# Mutating a minibinder against a Clostridium helix-turn-helix protein

The target is a helix-turn-helix protein from Clostridium.

Target sequence: MLQSQIRKLRMEAGLQPEEAMEKLKISYSFLNKIELGDRRPGRDLIKRMSKVYGCSVDIIYNAIDEGVCQKC

Starting binder sequence: SIEKALEKRAKRLAKMIMNTDEEELRKQFGDEGLKTKKLIREFVKNGGKSEEKKRELYKALARIYLKYFFNPEEESEEDKEISRIMKKILNQ

Predicted complex (target, then binder):
């Protein structure tokens, strides 16, 4: 598995983990699990990530899926 | 198996820590993240052969997991078992 790209998208959006958890309305532990690749966000959370991180839903889906990274 | 799931999480966490600069690592996992990064470097420098360094590394990873990844209200049955094993590692 490639490193989780969703973490990179948060960092590129300039969001601290605490800011992201508050804006996405999820727990810190849930954010960390998503960024580690141990949990997949559901459709509604993906839409919120797209809005909060300022990138398309397709970019969010690709960042979550194994075998796809933004720089590959 | 639960052992493979534990090792997979530990490897992913170690890789995430090593691939994160120290400023960002402190923001997400605090001083414990920085200490763990140093332990990974030491373990790798010894060619991955020191059982003492390996034990220290696994304890450090367990502390990070339990502090930043564990939430009893959000755990699957597998996550609960992983968390139990992480707690056991800390008590060794």
């Amino acid at each position: 598995m490639l490193q989780s790209q969703i973490r990179k998208l948060r960092m590129e959006a300039g969001l601290q983990p605490e800011e992201a958890m508050e804006k996405l309305k999820i727990s810190y532990s849930f954010l960390n699990k998503i960024e580690l690749g141990d949990r997949r966000p559901g459709r509604d959370l993906i839409k919120r990530m797209s809005k909060v991180y300022g990138c398309s839903v397709d970019i969010i889906y690709n960042a979550i899926d194994e075998g796809v990274c933004q720089k590959c | 198996s639960i052992e493979k799931a534990l090792e997979k999480r530990a490897k992913r966490l170690a890789k995430m820590i090593m691939n994160t600069d120290e400023e960002e690592l402190r923001k997400q996992f605090g001083d414990e993240g920085l200490k763990t990064k140093k332990l990974i470097r030491e373990f790798v420098k010894n060619g991955g052969k020191s059982e003492e360094k390996k034990r220290e590394l696994y304890k450090a990873l367990a502390r990070i997991y339990l502090k930043y990844f564990f939430n009893p209200e959000e755990e699957s049955e597998e996550d609960k078992e992983i968390s139990r094993i992480m707690k056991k590692i800390l008590n060794q």

All structures and changes in binding described here are computed predictions, not measurements.

1. What happens when the binder takes Lys15→Phe in helix 1 and Ser76→Thr in a loop? Predicted affinity rises, and both mutations are kept. Lys15 lay against the target's Gln3, whereas Phe15 rests on Met1, a plausible hydrophobic partner for its ring. Position 76 only grazes target Arg39 either way, and binder Glu24 gains a salt bridge to target Arg10. Neither mutation can be credited alone.

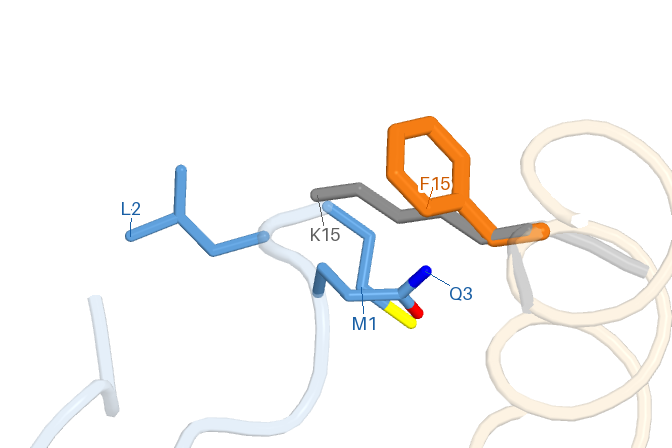
Lys15→Phe beside Met1, Leu2 and Gln3, with the old side chain gray, the new one orange and target residues blue. In every panel, a dashed line is a polar contact in that particular model; some don't hold up in repeat predictions, and the text doesn't count them.

2. How does the binder fare with Arg12→Gln in helix 1 and Gln28→Val in helix 2? It ranks far lower than the best design so far, with no reliable placement on the target. Arg12 touched target Leu36, bonded to the Gly37 backbone and paired with Asp38. Gln28 hydrogen-bonded to target Arg7, Asn32 and Glu35. Glutamine lacks arginine's charge and valine's side chain cannot hydrogen-bond, so either loss could matter.

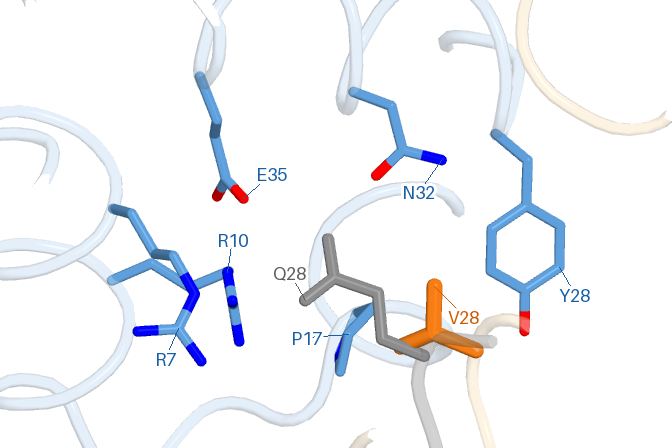
Gln28→Val with target Arg7, Arg10, Pro17, Tyr28, Asn32 and Glu35.

3. What follows from Glu24→Asp in the binder's helix 2 and Tyr65→Gln in helix 4? Predicted affinity falls sharply, and the binding position becomes uncertain. Glu24 reached target Arg10 and Met11, which the shorter aspartate may struggle to do. Tyr65 only brushed target Lys33, but its ring might support the binder's fold.

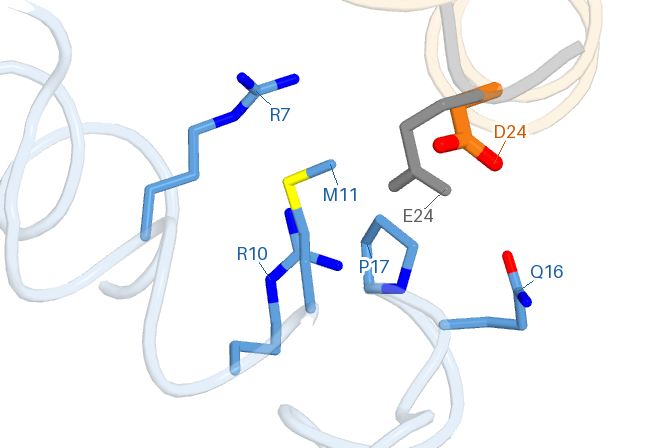
Glu24→Asp overlaid on the earlier design's pose, with target Arg7, Arg10, Met11, Gln16 and Pro17.

4. What does Glu24→Asn do alone in the binder's helix 2? It is expected to enhance affinity and is carried forward. Asn24 still lies against target Met11 but gives up the salt bridge to Arg10, so the contacts do not explain the gain. A small neutral amide may simply sit better beside methionine than an acid does.

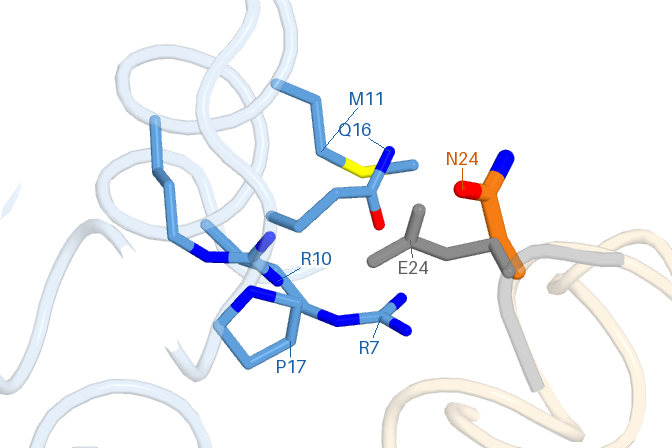
Glu24→Asn with target Arg7, Arg10, Met11, Gln16 and Pro17.

5. How do Leu6→Ile (helix 1), Leu39→Ile (helix 3), Phe69→Tyr (helix 4) and Glu75→Asp (loop) affect the binder together? The modelled interface improves, and all four are retained. Neither isoleucine contacts the target consistently. Tyr69 keeps the packing on target Asn32, Lys33 and Leu36 and adds a backbone hydrogen bond to Lys33. Asp75 forms a salt bridge with that lysine, which Glu75 was scarcely reaching. Binder Asn24 gains a hydrogen bond to target Gln16, while binder Arg12 trades its contacts for a bond to the target's Leu36 backbone. A better fit around Lys33 may underlie the gain.

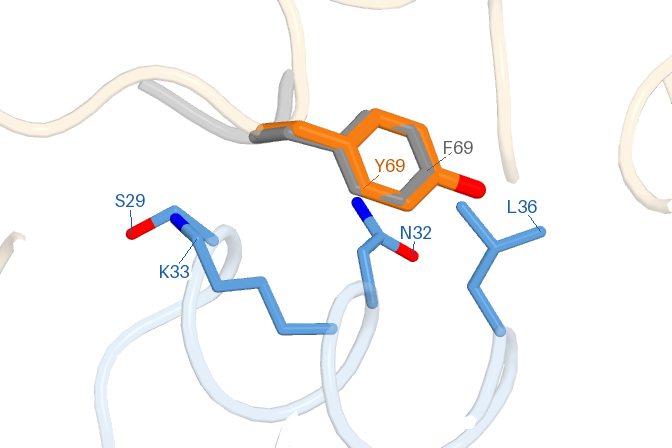
Phe69→Tyr with target Ser29, Asn32, Lys33 and Leu36.

6. What if the binder receives Met16→Ser in helix 1, Tyr68→Asp and Tyr69→Asp in helix 4, and Glu74→Leu in a loop? The variant ranks much lower and cannot be placed with confidence. Met16 leaned on target Arg7, Tyr68 on Tyr28, and Tyr69 on the Asn32, Lys33 and Leu36 patch. Small polar replacements probably leave these surfaces uncovered, and leucine cannot reproduce Glu74's hydrogen bond to target Ser27.

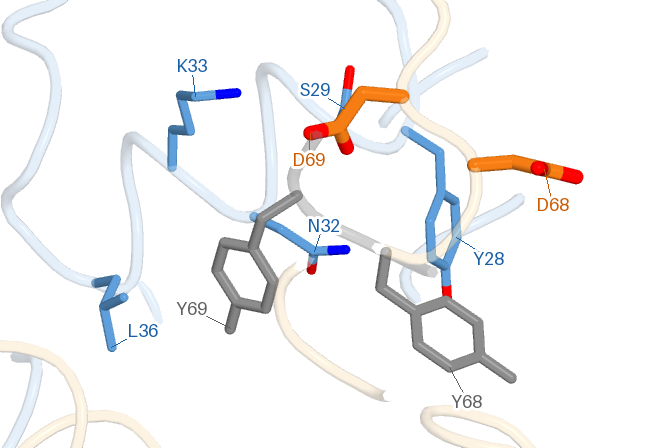
Tyr68→Asp and Tyr69→Asp overlaid on the earlier pose, with target Tyr28, Ser29, Asn32, Lys33 and Leu36.

7. What comes of the binder mutations Leu13→Met in helix 1, Phe29→Pro in helix 2, and Tyr68→Trp and Tyr69→Arg in helix 4? They are expected to reduce affinity greatly, and no dependable pose emerges. Leu13 and Phe29 had little contact with the target, but proline can disrupt a helix. Tryptophan may be too bulky beside target Tyr28, and arginine puts positive charge near target Lys33. Any of these could be responsible.

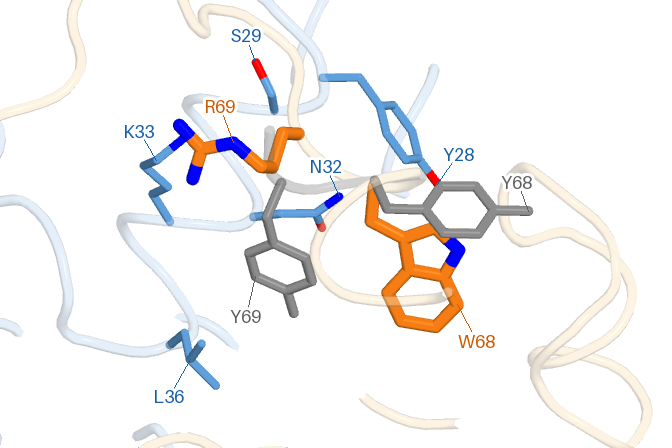
Tyr68→Trp and Tyr69→Arg overlaid on the earlier pose, with target Tyr28, Ser29, Asn32, Lys33 and Leu36.

8. What is the effect of Tyr68→Glu alone in the binder's helix 4? The modelled interface deteriorates severely. Glu68 still touches target Tyr28, keeps the backbone bond to Asn32 and even adds a hydrogen bond to Tyr28. Elsewhere, binder Lys27 and Gln28 lose bonds to target Tyr28 and Arg10, respectively. The tyrosine ring probably provides a fit against Tyr28 that an extra hydrogen bond cannot replace.

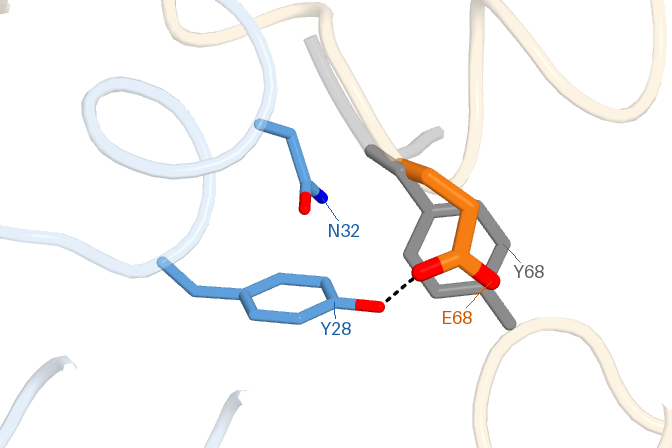
Tyr68→Glu with target Tyr28 and Asn32.

9. How does the binder respond to Asn24→Glu in helix 2 and Tyr69→Phe in helix 4? With these reversions it ranks lower. Glu24 stays against target Met11 but lacks Asn24's hydrogen bond to Gln16. Phe69 makes the same contacts as tyrosine, including the backbone bond to target Lys33. Together with trial 4, this points to position 24 as the likelier cause.

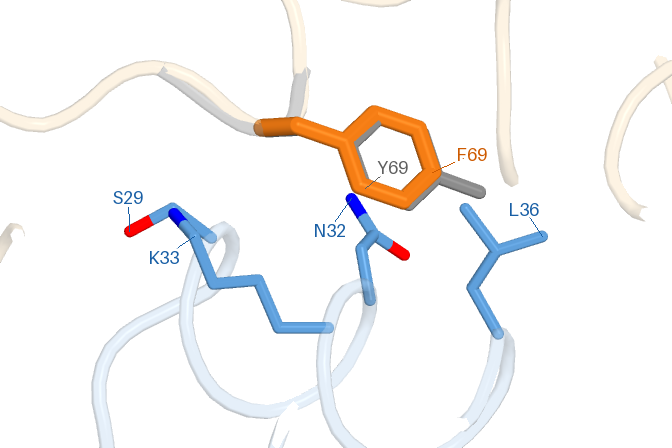
Tyr69→Phe with target Ser29, Asn32, Lys33 and Leu36.

10. What does Phe29→Tyr in the binder's helix 2 do? Predicted affinity falls. Either ring only skims target Asn32. Binder Arg12 and Met16 gain packing on target Leu36, but neighboring Gln28 loses its hydrogen bond to target Arg10. The added hydroxyl may therefore act indirectly, by nudging helix 2.

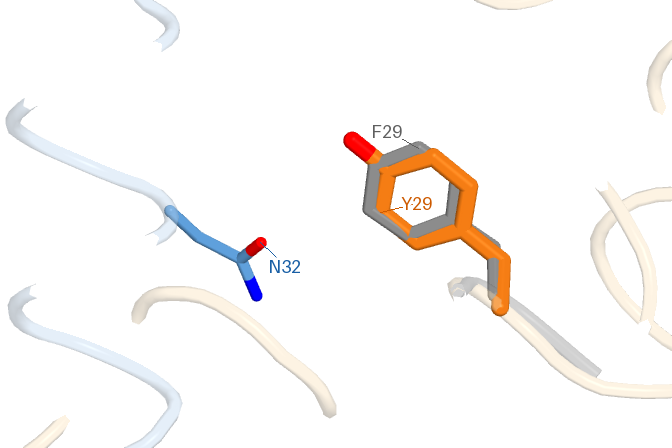
Phe29→Tyr beside target Asn32.

11. What happens with Glu74→Thr and Asp75→Asn in the binder's loop after helix 4? The design ranks far lower, and its position on the target is unresolved. Glu74 hydrogen-bonded to target Ser27, and Asp75 paired with Lys33. Both replacements are polar but neutral, suggesting that this loop needs negative charge, although threonine's shorter reach could also matter.

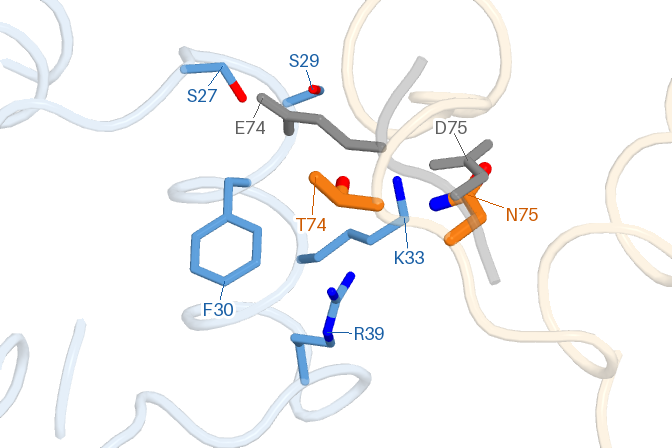
Glu74→Thr and Asp75→Asn overlaid on the earlier pose, with target Ser27, Ser29, Phe30, Lys33 and Arg39.

12. How do Lys11→Tyr in helix 1 and Tyr65→His in helix 4 affect the binder? The pair is expected to reduce affinity. Lys11 rested on target Leu2, whereas Tyr11 hardly reaches Met1. His65 loses tyrosine's light contact with target Lys33, Leu36 and Asp38. The Asn24 bond to target Gln16 and the Asp79 packing on target Lys33 also disappear, apparently outweighing binder Arg12's restored salt bridge to target Asp38.

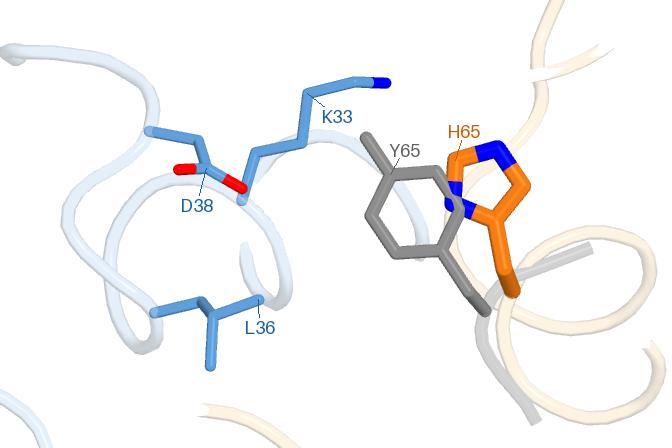
Tyr65→His with target Lys33, Leu36 and Asp38.

13. What results from giving the binder Arg9→Tyr and Met16→Leu in helix 1, Asp75→Pro in the loop and Asp79→Asn in helix 5? Predicted affinity falls steeply, with no trustworthy pose. Arg9, Asp75 and Asp79 formed salt bridges with target Asp38, Lys33 and Arg39, respectively, and their replacements are all uncharged. That loss is a plausible cause, though leucine may also fit target Arg7 less well than methionine.

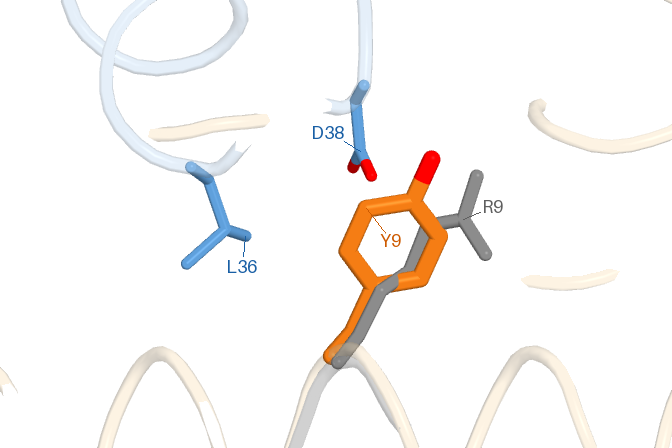
Arg9→Tyr overlaid on the earlier pose, with target Leu36 and Asp38.

14. How does the binder do with Tyr68→Asn and Tyr69→Asp in helix 4, Glu74→His in the loop and Asp79→Tyr in helix 5? It ranks much lower, and no convincing complex is predicted. The rings that covered target Tyr28 and the patch around Lys33 are gone, as are the acids that met target Ser27 and Arg39. Trial 8 suggests that losing Tyr68 could be enough by itself.

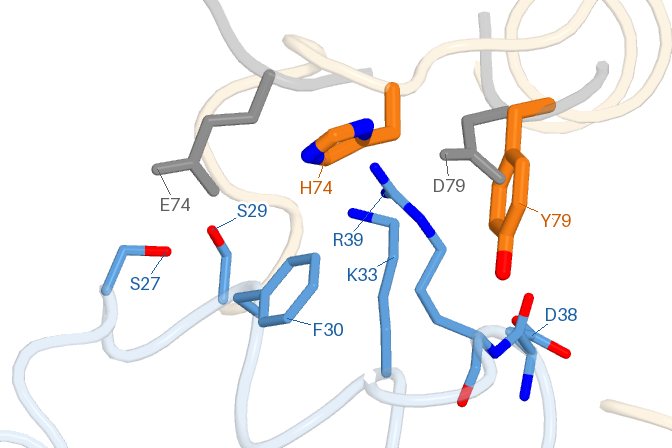
Glu74→His and Asp79→Tyr overlaid on the earlier pose, with target Ser27, Ser29, Phe30, Lys33, Asp38 and Arg39.

15. What about Thr20→Ile in the binder's first loop with Asn24→Glu in helix 2? The modelled interface deteriorates sharply. Ile20 touches target Arg7 but has no hydroxyl to hydrogen-bond with it, and Glu24 again lacks the bond to target Gln16. Binder Met16 and Lys27 also lose their packing on those same target residues. The drop exceeds that of trial 9, which shared Asn24→Glu, suggesting that Thr20 matters.

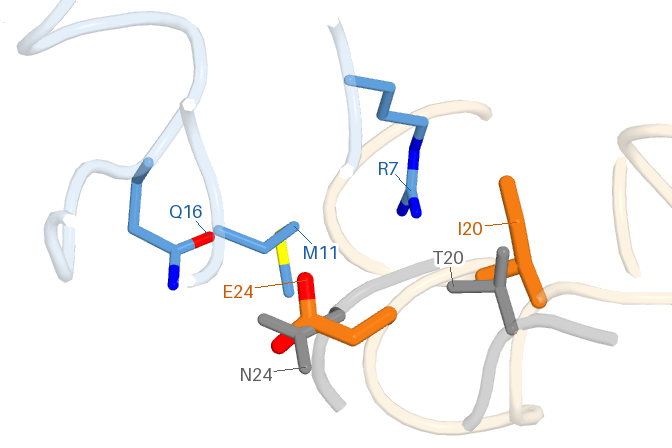
Thr20→Ile and Asn24→Glu with target Arg7, Met11 and Gln16.

16. What does Asp75→Leu do alone in the binder's loop? It is expected to reduce affinity greatly, leaving the pose undetermined. Asp75 formed a salt bridge with target Lys33, which a hydrophobic leucine cannot do. Earlier designs held a pose with glutamate here, so negative charge near that lysine probably matters.

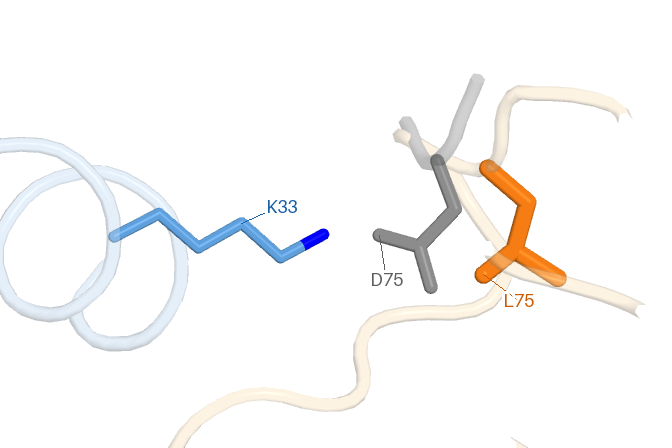
Asp75→Leu beside target Lys33.

The best design overall comes from trial 5 and ranks far higher than the start, with a confidently predicted interface. It carries Leu6→Ile, Lys15→Phe, Glu24→Asn, Leu39→Ile, Phe69→Tyr, Glu75→Asp and Ser76→Thr.

Final binder sequence: SIEKAIEKRAKRLAFMIMNTDEENLRKQFGDEGLKTKKIIREFVKNGGKSEEKKRELYKALARIYLKYYFNPEEDTEEDKEISRIMKKILNQ

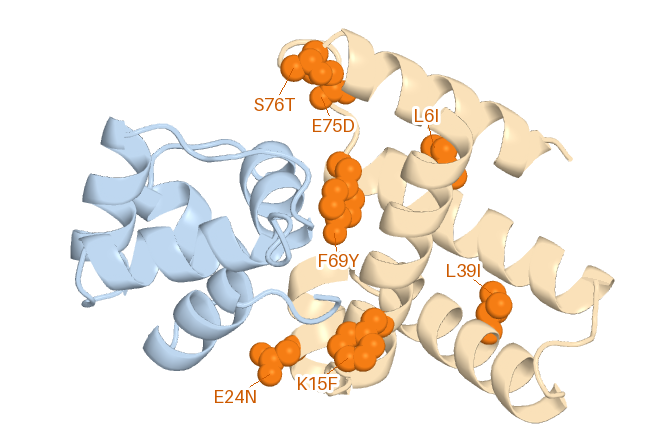
The whole final complex, with the target pale blue, the binder pale orange and side chains that differ from the start as orange spheres.

For this target, the predictions favor a binder with Tyr68 against target Tyr28, an acid at 75 facing target Lys33, and asparagine rather than glutamate at 24, near target Met11 and Gln16. They also favor phenylalanine over tyrosine at binder position 29. Single mutations support each of these preferences.

Combined mutations and modelled contacts suggest the rest. The binder's polar Gln28 meets target Arg7, Arg10, Asn32 and Glu35, while Thr20 and Met16 also engage Arg7. An aromatic ring at binder position 69 covers target Asn32, Lys33 and Leu36. Binder Arg9 and Arg12 suit the target's Leu36 to Asp38 stretch, Glu74 and Asp79 meet target Ser27 and Arg39, and Lys11 and Phe15 rest on the target's N-terminal residues.

The predictions argue against replacing the binder's interface rings with charged or small polar side chains, neutralizing its acids at 74, 75 and 79, or putting hydrophobic residues at its hydrogen-bonding positions 20 and 28.